A phenylalanine on a loop was the most distinctive residue of the site, the only aromatic side chain in a surface otherwise rich in methionines, leucines and acidic groups. It belonged to the target of this study, an HTH arsR-type domain-containing protein, which was paired with a helical minibinder of 63 residues.

Target sequence: MVPDIDDDELEDMMMRGPTAGKAKMGDHDMMFKALGNPVRRRIIVSIGAFGKVLPEVVKETGADRSQVDYHLDFLRKGEYATVEGDMVRLTDKGLGLLANI

Starting binder sequence: DLRPFAQFSEDGAVIILAYIYKSTMGTLRDLGASPEQRRRAHRALKRIFREAMRIVREAKAAQ

A model of the two together, with the target as the first chain:
């Protein structure tokens, strides 16, 4: 059983914001590059905080499959996303990107 | 449903929860929410954050 979070600790977590996770987001310059492409931004948003299967990402973004594959490879190489079977999820670094869109 | 938070590391959960808090409170400010409405939203978000973090920590402890 995990003890309840102290009220002050919880308030601190809530008030931190995306800057508190900066070390997890990696190089600031690489983050700008990752967020610079409109199609890649749509893909990141489509994946979302909780992940999404690849066919649904393709459908929701309206991008063709080869564009999605290209940008997903970019995200995987930068350690912003993982793919397990069909499921695409954002890493802690990828959640940092999502939080800064 | 907060069960999907079990997939996050603690740091990942804090990142996305803090973003949700900031976005929600910002929207309320833009809509002209009263101080009472903002306090109510803050309390509701706090309950959500507490439960989400409990789920994350329990998932980690089970590993």
């Amino acid at each position: 059983m995990v003890p309840d979070i102290d009220d002050d600790e919880l308030e601190d977590m809530m008030m931190r914001g995306p800057t508190a996770g900066k070390a997890k987001m990696g190089d600031h310059d690489m983050m700008f590059k990752a967020l610079g492409n409109p199609v890649r931004r749509r893909i990141i948003v489509s994946i979302g905080a909780f992940g999404k299967v690849l066919p649904e990402v393709v459908k929701e973004t309206g991008a063709d499959r080869s564009q999605v594959d290209y940008h997903l490879d970019f995200l995987r190489k930068g350690e912003y996303a993982t793919v397990e079977g069909d499921m695409v999820r954002l890493t802690d670094k990828g959640l940092g990107l999502l939080a800064n869109i | 449903d907060l069960r999907p938070f079990a997939q996050f590391s603690e740091d990942g959960a804090v990142i996305i929860l803090a973003y949700i808090y900031k976005s929600t409170m910002g929207t309320l400010r833009d809509l002209g929410a009263s101080p009472e409405q903002r306090r109510r939203a803050h309390r509701a978000l706090k309950r959500i954050f507490r439960e989400a973090m409990r789920i994350v920590r329990e998932a980690k402890a089970a590993q």

All structures and all shifts in binding described here were predicted by computation, and none was checked by experiment.

In the starting model, the binder's first helix gathered around that phenylalanine, Phe50. Its second helix lay against target Ala49, Leu95, Ala99 and the run from Met13 to Met15, while its third met the acidic and nonpolar residues near the target's N terminus. Each variant carried one change to the binder and was compared with the reference, meaning the best design up to that point.

## Variant 1: P4V

P4V, in the first helix, was predicted to be deleterious. Binder Pro4 had rested against target Phe50, but the valine variant could not be placed reliably on the target, so its contacts were unknown. Since valine is also nonpolar, the shape or backbone restraint of the proline ring may have mattered. The starting design remained the reference.

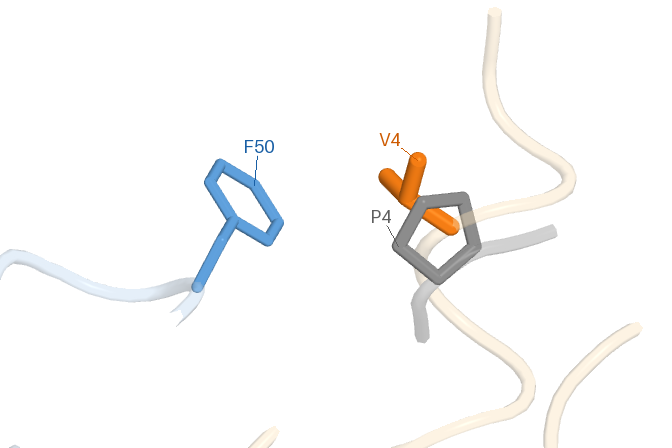
P4V is shown beside target Phe50, with the old side chain in gray, the new one in orange and the target in blue. Only one of the repeated predictions is pictured each time, with dashes for its possible hydrogen bonds; the discussion ignores those that don't recur across predictions.

## Variant 2: G12E

In the second helix, G12E was expected to reduce affinity. Binder Gly12 had only grazed target Asp92 and Leu95, and with glutamate the binding geometry became uncertain. A plausible reading was that the helix passed too close to the target to admit a long side chain, with repulsion from Asp92 a possible further cost. Glycine was kept.

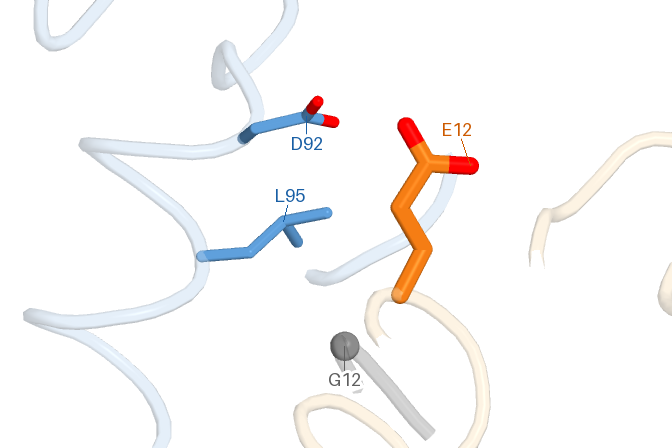
G12E is shown with target Asp92 and Leu95.

## Variant 3: H42L

The third-helix change H42L was predicted to be neutral. Binder His42 had formed a hydrogen bond with target Glu11, whereas leucine made only glancing contact with target Met14. The bond apparently contributed little on balance, as is common where water can satisfy the same polar groups. The change was not carried forward.

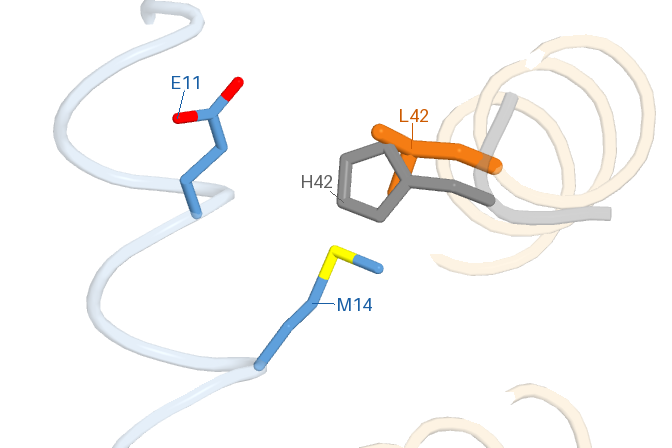
H42L is shown with target Glu11 and Met14.

## Variant 4: I15Y

Reduced affinity was expected for I15Y, in the second helix. Binder Ile15 had made a hydrophobic contact with target Leu95, and no dependable arrangement of the complex emerged with tyrosine. The larger ring and its hydroxyl may have fitted poorly where an aliphatic side chain had sat. The reference was unchanged.

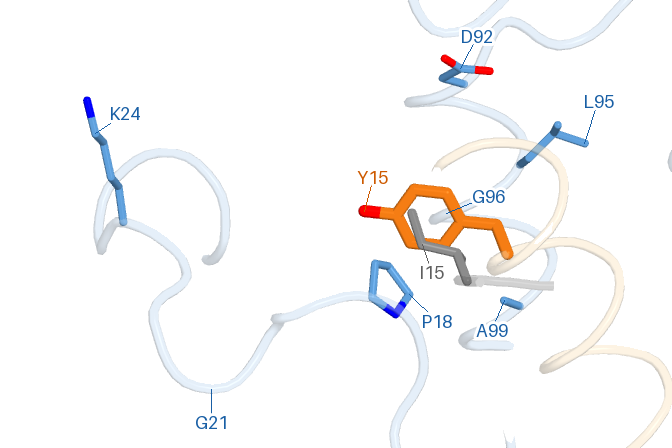
I15Y is shown among target residues including Pro18, Asp92, Leu95 and Ala99.

## Variant 5: I15N

At the same position, I15N was predicted to be deleterious. Again the isoleucine contact with target Leu95 gave way to a model too uncertain to interpret. Asparagine is no larger than isoleucine, so bulk alone could not explain both results, which together suggested a need for nonpolar character as well as fit. Ile15 stayed.

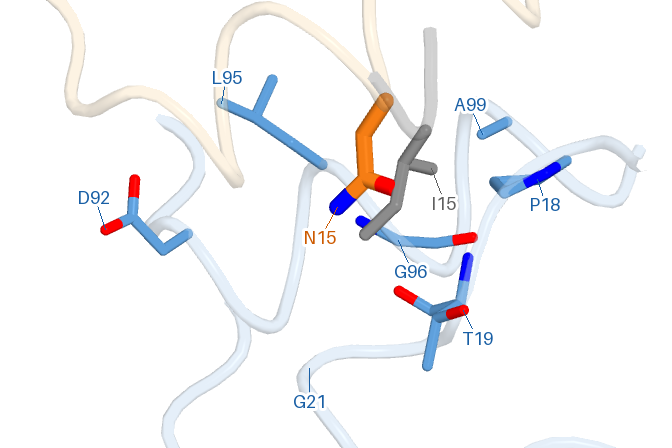
I15N is shown with nearby target residues, including Pro18, Leu95 and Gly96.

## Variant 6: F5D

F5D, in the first helix, was expected to reduce affinity and was set aside. The ring of binder Phe5 had lain against target Phe50, while the aspartate variant had no trustworthy placement. A short carboxylate offers little nonpolar surface and is costly to shield from water, which probably made it a poor partner for an aromatic ring.

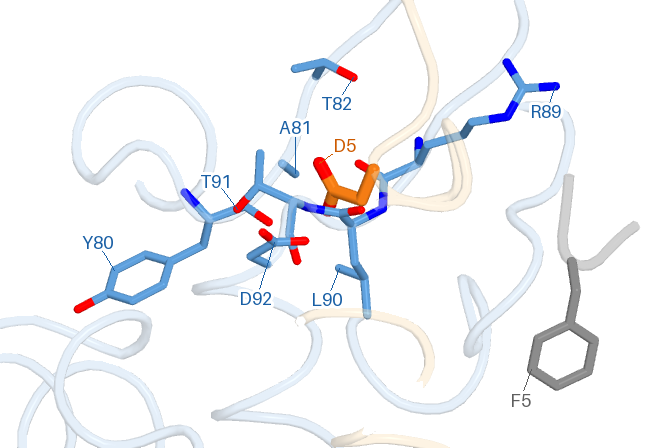
F5D is shown overlaid on the earlier design's pose, with target residues including Tyr80, Arg89 and Asp92.

## Variant 7: F8L

F8L, in the loop after the first helix, was predicted to be beneficial. Binder Phe8 had touched target Ala49, Phe50 and Leu95, whereas leucine retained only Phe50. The contacts alone did not explain the gain, although the smaller side chain may have let neighboring parts of the binder settle more comfortably. This variant became the reference.

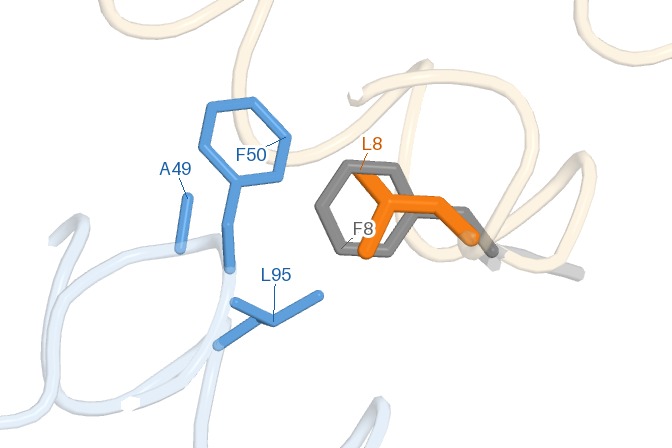
F8L is shown with target Ala49, Phe50 and Leu95.

## Variant 8: D11N

Early in the second helix, D11N was predicted to be neutral. Binder Asp11 had held its negative charge near that of target Asp92. Asparagine removed this pairing and lightly brushed target Pro18 and Asp92, while binder Ile15 gained contact with Asp92. Any repulsion had presumably been mild, or its relief was offset elsewhere. Asp11 was retained.

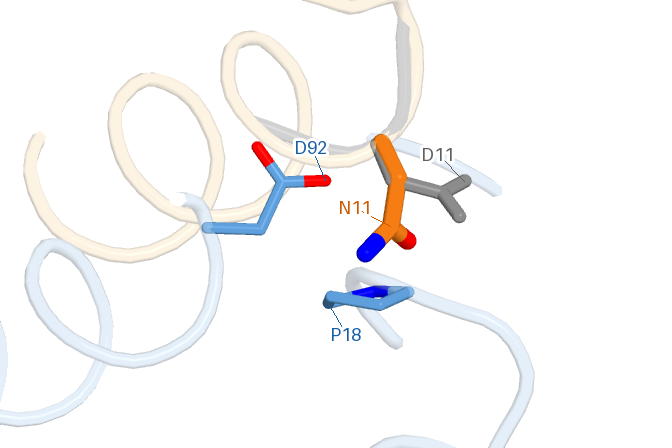
D11N is shown with target Pro18 and Asp92.

## Variant 9: G12R

G12R was expected to reduce affinity sharply. Where binder Gly12 had just reached target Asp92 and Leu95, arginine left the complex without a well-defined geometry. A positive charge might have seemed a good match for Asp92, but long side chains of both signs had now fared badly, pointing to lack of room as the likely common cause. The reference kept its glycine.

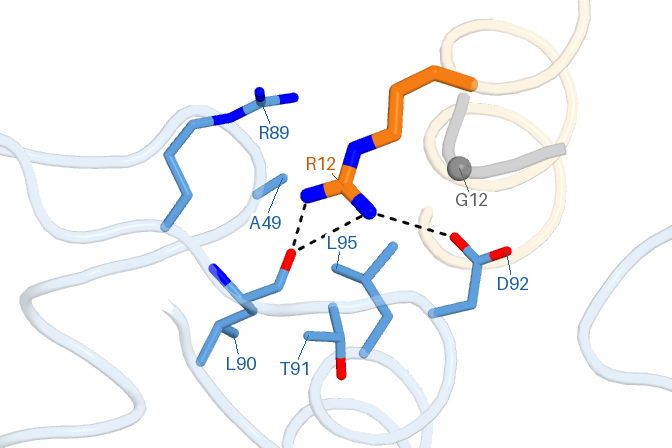
G12R is shown among target residues including Ala49, Arg89, Asp92 and Leu95.

## Variant 10: A18R

In the second helix, A18R was expected to enhance affinity. Binder Ala18 had made only marginal contact with target Met13, Met14 and Gly17. Arginine lay against Met13 and formed a hydrogen bond to the backbone of target Arg16, although binder Val14 lost its contact with Met13.

Arginine combines a long hydrocarbon stem with a tip that donates hydrogen bonds. That combination probably suited the end of this target helix, where methionines lay beside accessible backbone carbonyls. The change joined F8L in the reference.

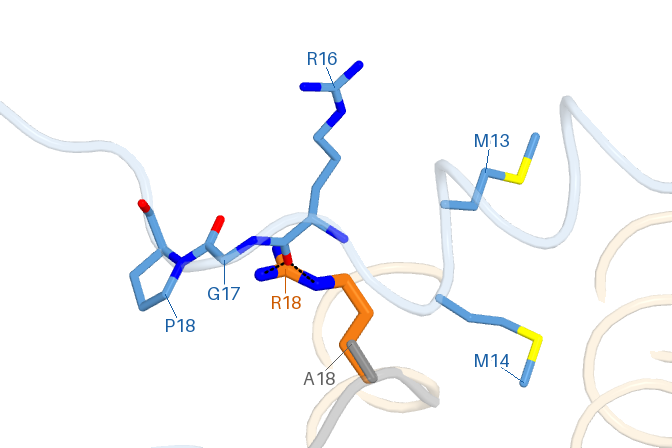
A18R is shown with target Met13, Met14, Arg16, Gly17 and Pro18.

## Variant 11: D11K

The charge reversal D11K was predicted to be neutral and was not adopted. It ended the proximity of like charges between binder Asp11 and target Asp92, but lysine scarcely reached that residue and formed no salt bridge. With negative, uncharged and positive side chains performing alike, charge at this position appeared to matter little.

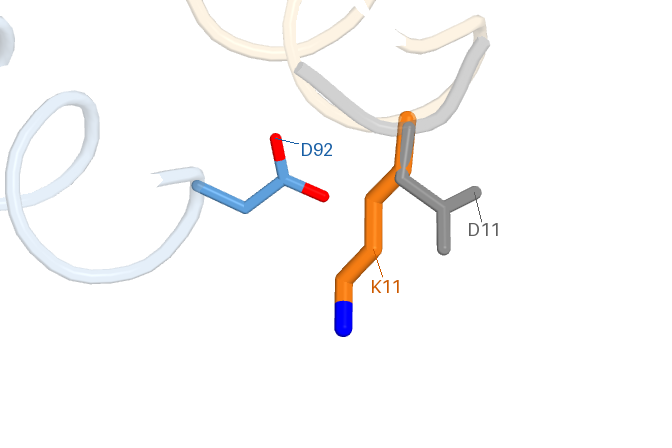
D11K is shown beside target Asp92.

## Variant 12: E58W

E58W, late in the third helix, was expected to leave affinity about the same. Binder Glu58 and the tryptophan that replaced it both leaned on target Val2. The large ring found no additional partner, which suggested that extra hydrophobic surface had little value at this edge of the interface. Glu58 remained in the reference.

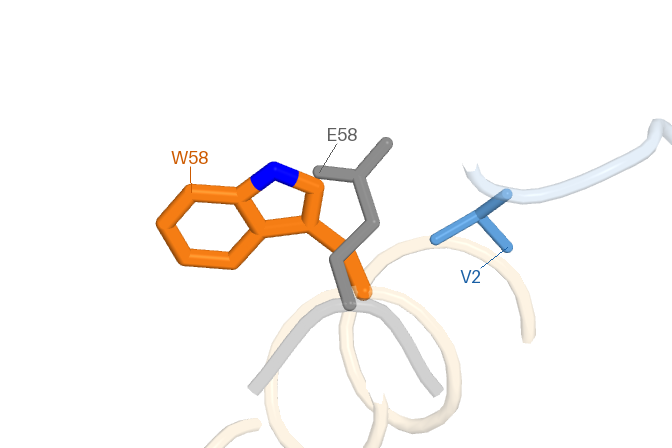
E58W is shown beside target Val2.

## Variant 13: L8Y

The loop change L8Y was predicted to be strongly deleterious. Binder Leu8 had sat against target Phe50, and the tyrosine variant could not be positioned with confidence. Leucine had already outperformed phenylalanine here, so the space may have been tight for a ring and less hospitable still to one bearing a polar hydroxyl. Leucine was kept.

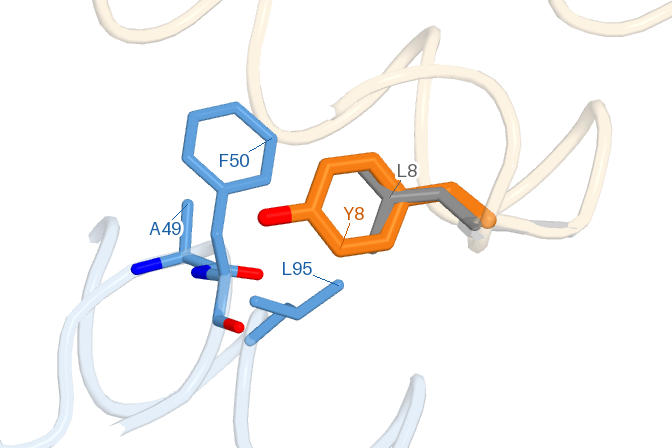
L8Y is shown overlaid on the earlier design's pose, with target Ala49, Phe50 and Leu95.

## Variant 14: I15D

A large reduction in affinity was expected for I15D. The change removed the isoleucine that met target Leu95 and yielded no reliable model of the contacts. Aspartate would have brought a charge onto a nonpolar patch near target Asp92, a likely reason for the severity. Isoleucine, favored over every replacement tried, stayed in place.

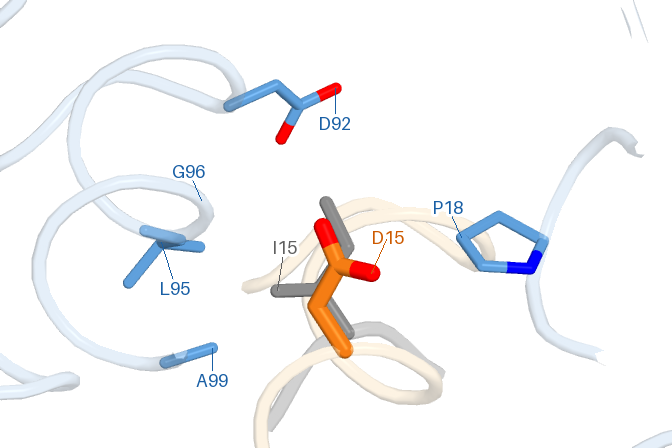
I15D is shown with target Pro18, Asp92, Leu95, Gly96 and Ala99.

## Variant 15: Y19A

Y19A, in the second helix, was predicted to be beneficial. Binder Tyr19 had contacted target Ala99, and alanine kept the same partner, so the contacts offered no direct explanation. A methyl group may have sufficed where the ring had crowded the two helices. The change was carried into the reference alongside F8L and A18R.

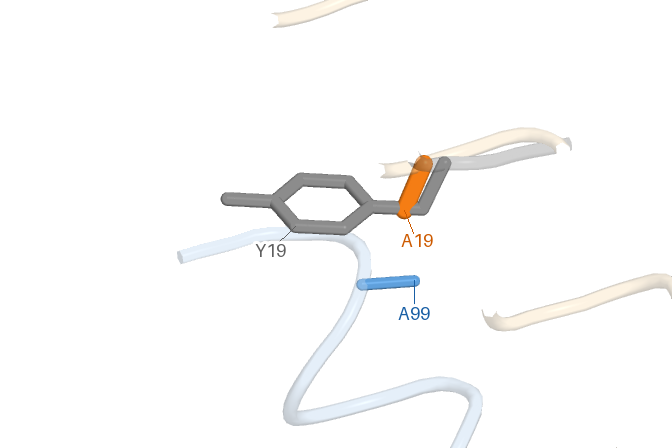
Y19A is shown beside target Ala99.

## Variant 16: P4V

P4V, now made in the updated reference, was predicted to be strongly deleterious. This time valine could be modelled against target Phe50, just as proline had been, so no loss of a partner accounted for the result. Its poor showing in both backgrounds suggested that proline supplied a shape or local conformation that valine could not. Pro4 was retained.

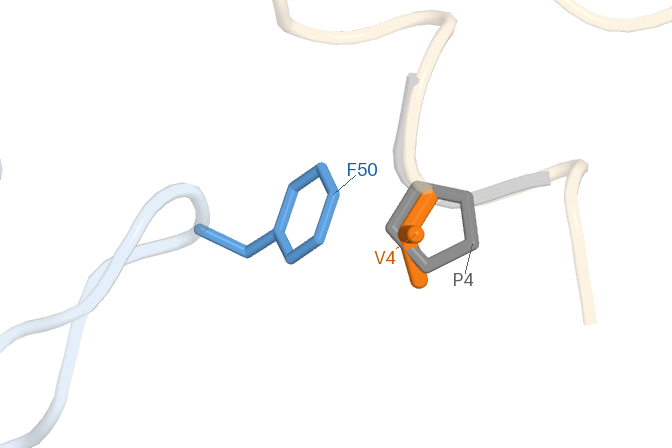
P4V is shown in the updated binder beside target Phe50.

## The final design

The best design overall was variant 15, which combined F8L, A18R and Y19A and was predicted to bind far better than the starting design.

Final binder sequence: DLRPFAQLSEDGAVIILRAIYKSTMGTLRDLGASPEQRRRAHRALKRIFREAMRIVREAKAAQ

Its interface was modelled with confidence. Binder Arg18 now formed hydrogen bonds to the backbone of target Met14 and Met15 and lay against Met14 and Gly17, so its exact partners varied between models while its location persisted. Binder Val14 touched target Met13 again, along with Gly17 and Pro18, and binder Ile16 reached target Ala49, Leu95 and Leu98.

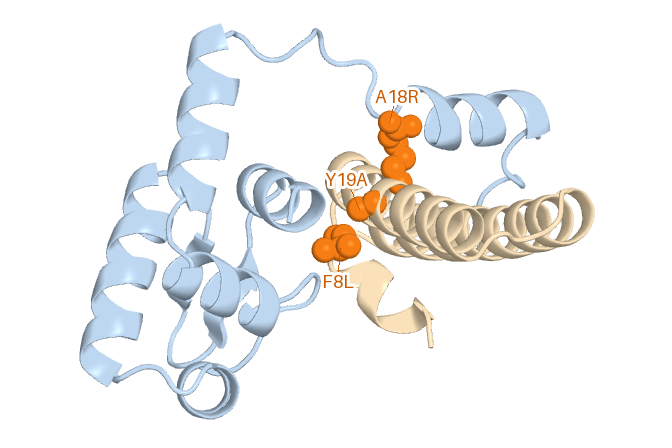
The whole final complex is shown with the target in pale blue, the binder in pale orange and the side chains that differ from the start as orange spheres.

## What the target asked of a binder

Around target Phe50, the predictions favored closely fitted nonpolar residues on the binder: proline at position 4, phenylalanine at 5 and leucine at 8. Facing the target helix from Asp92 to Ala99, they favored glycine at 12, an aliphatic isoleucine at 15 and a small alanine at 19. At position 18 they preferred arginine, long enough to reach the target backbone beside the methionines.

The third helix supplied contacts that persisted but were never tested by a change. Binder Lys46, Arg50 and Arg57 formed salt bridges with the acidic patch of target Asp7, Glu9 and Glu11, while binder Phe49 and Met53 covered the adjacent nonpolar surface. Binder positions 11, 42 and 58 were indifferent to the replacements tried.

The predictions argued against valine at 4, aspartate at 5, aromatic rings at 8 and 19, long charged side chains at 12, and polar or charged groups at 15. On the whole they favored compact nonpolar side chains where the two proteins appeared to meet closely, and a long polar one where it had backbone to bond with.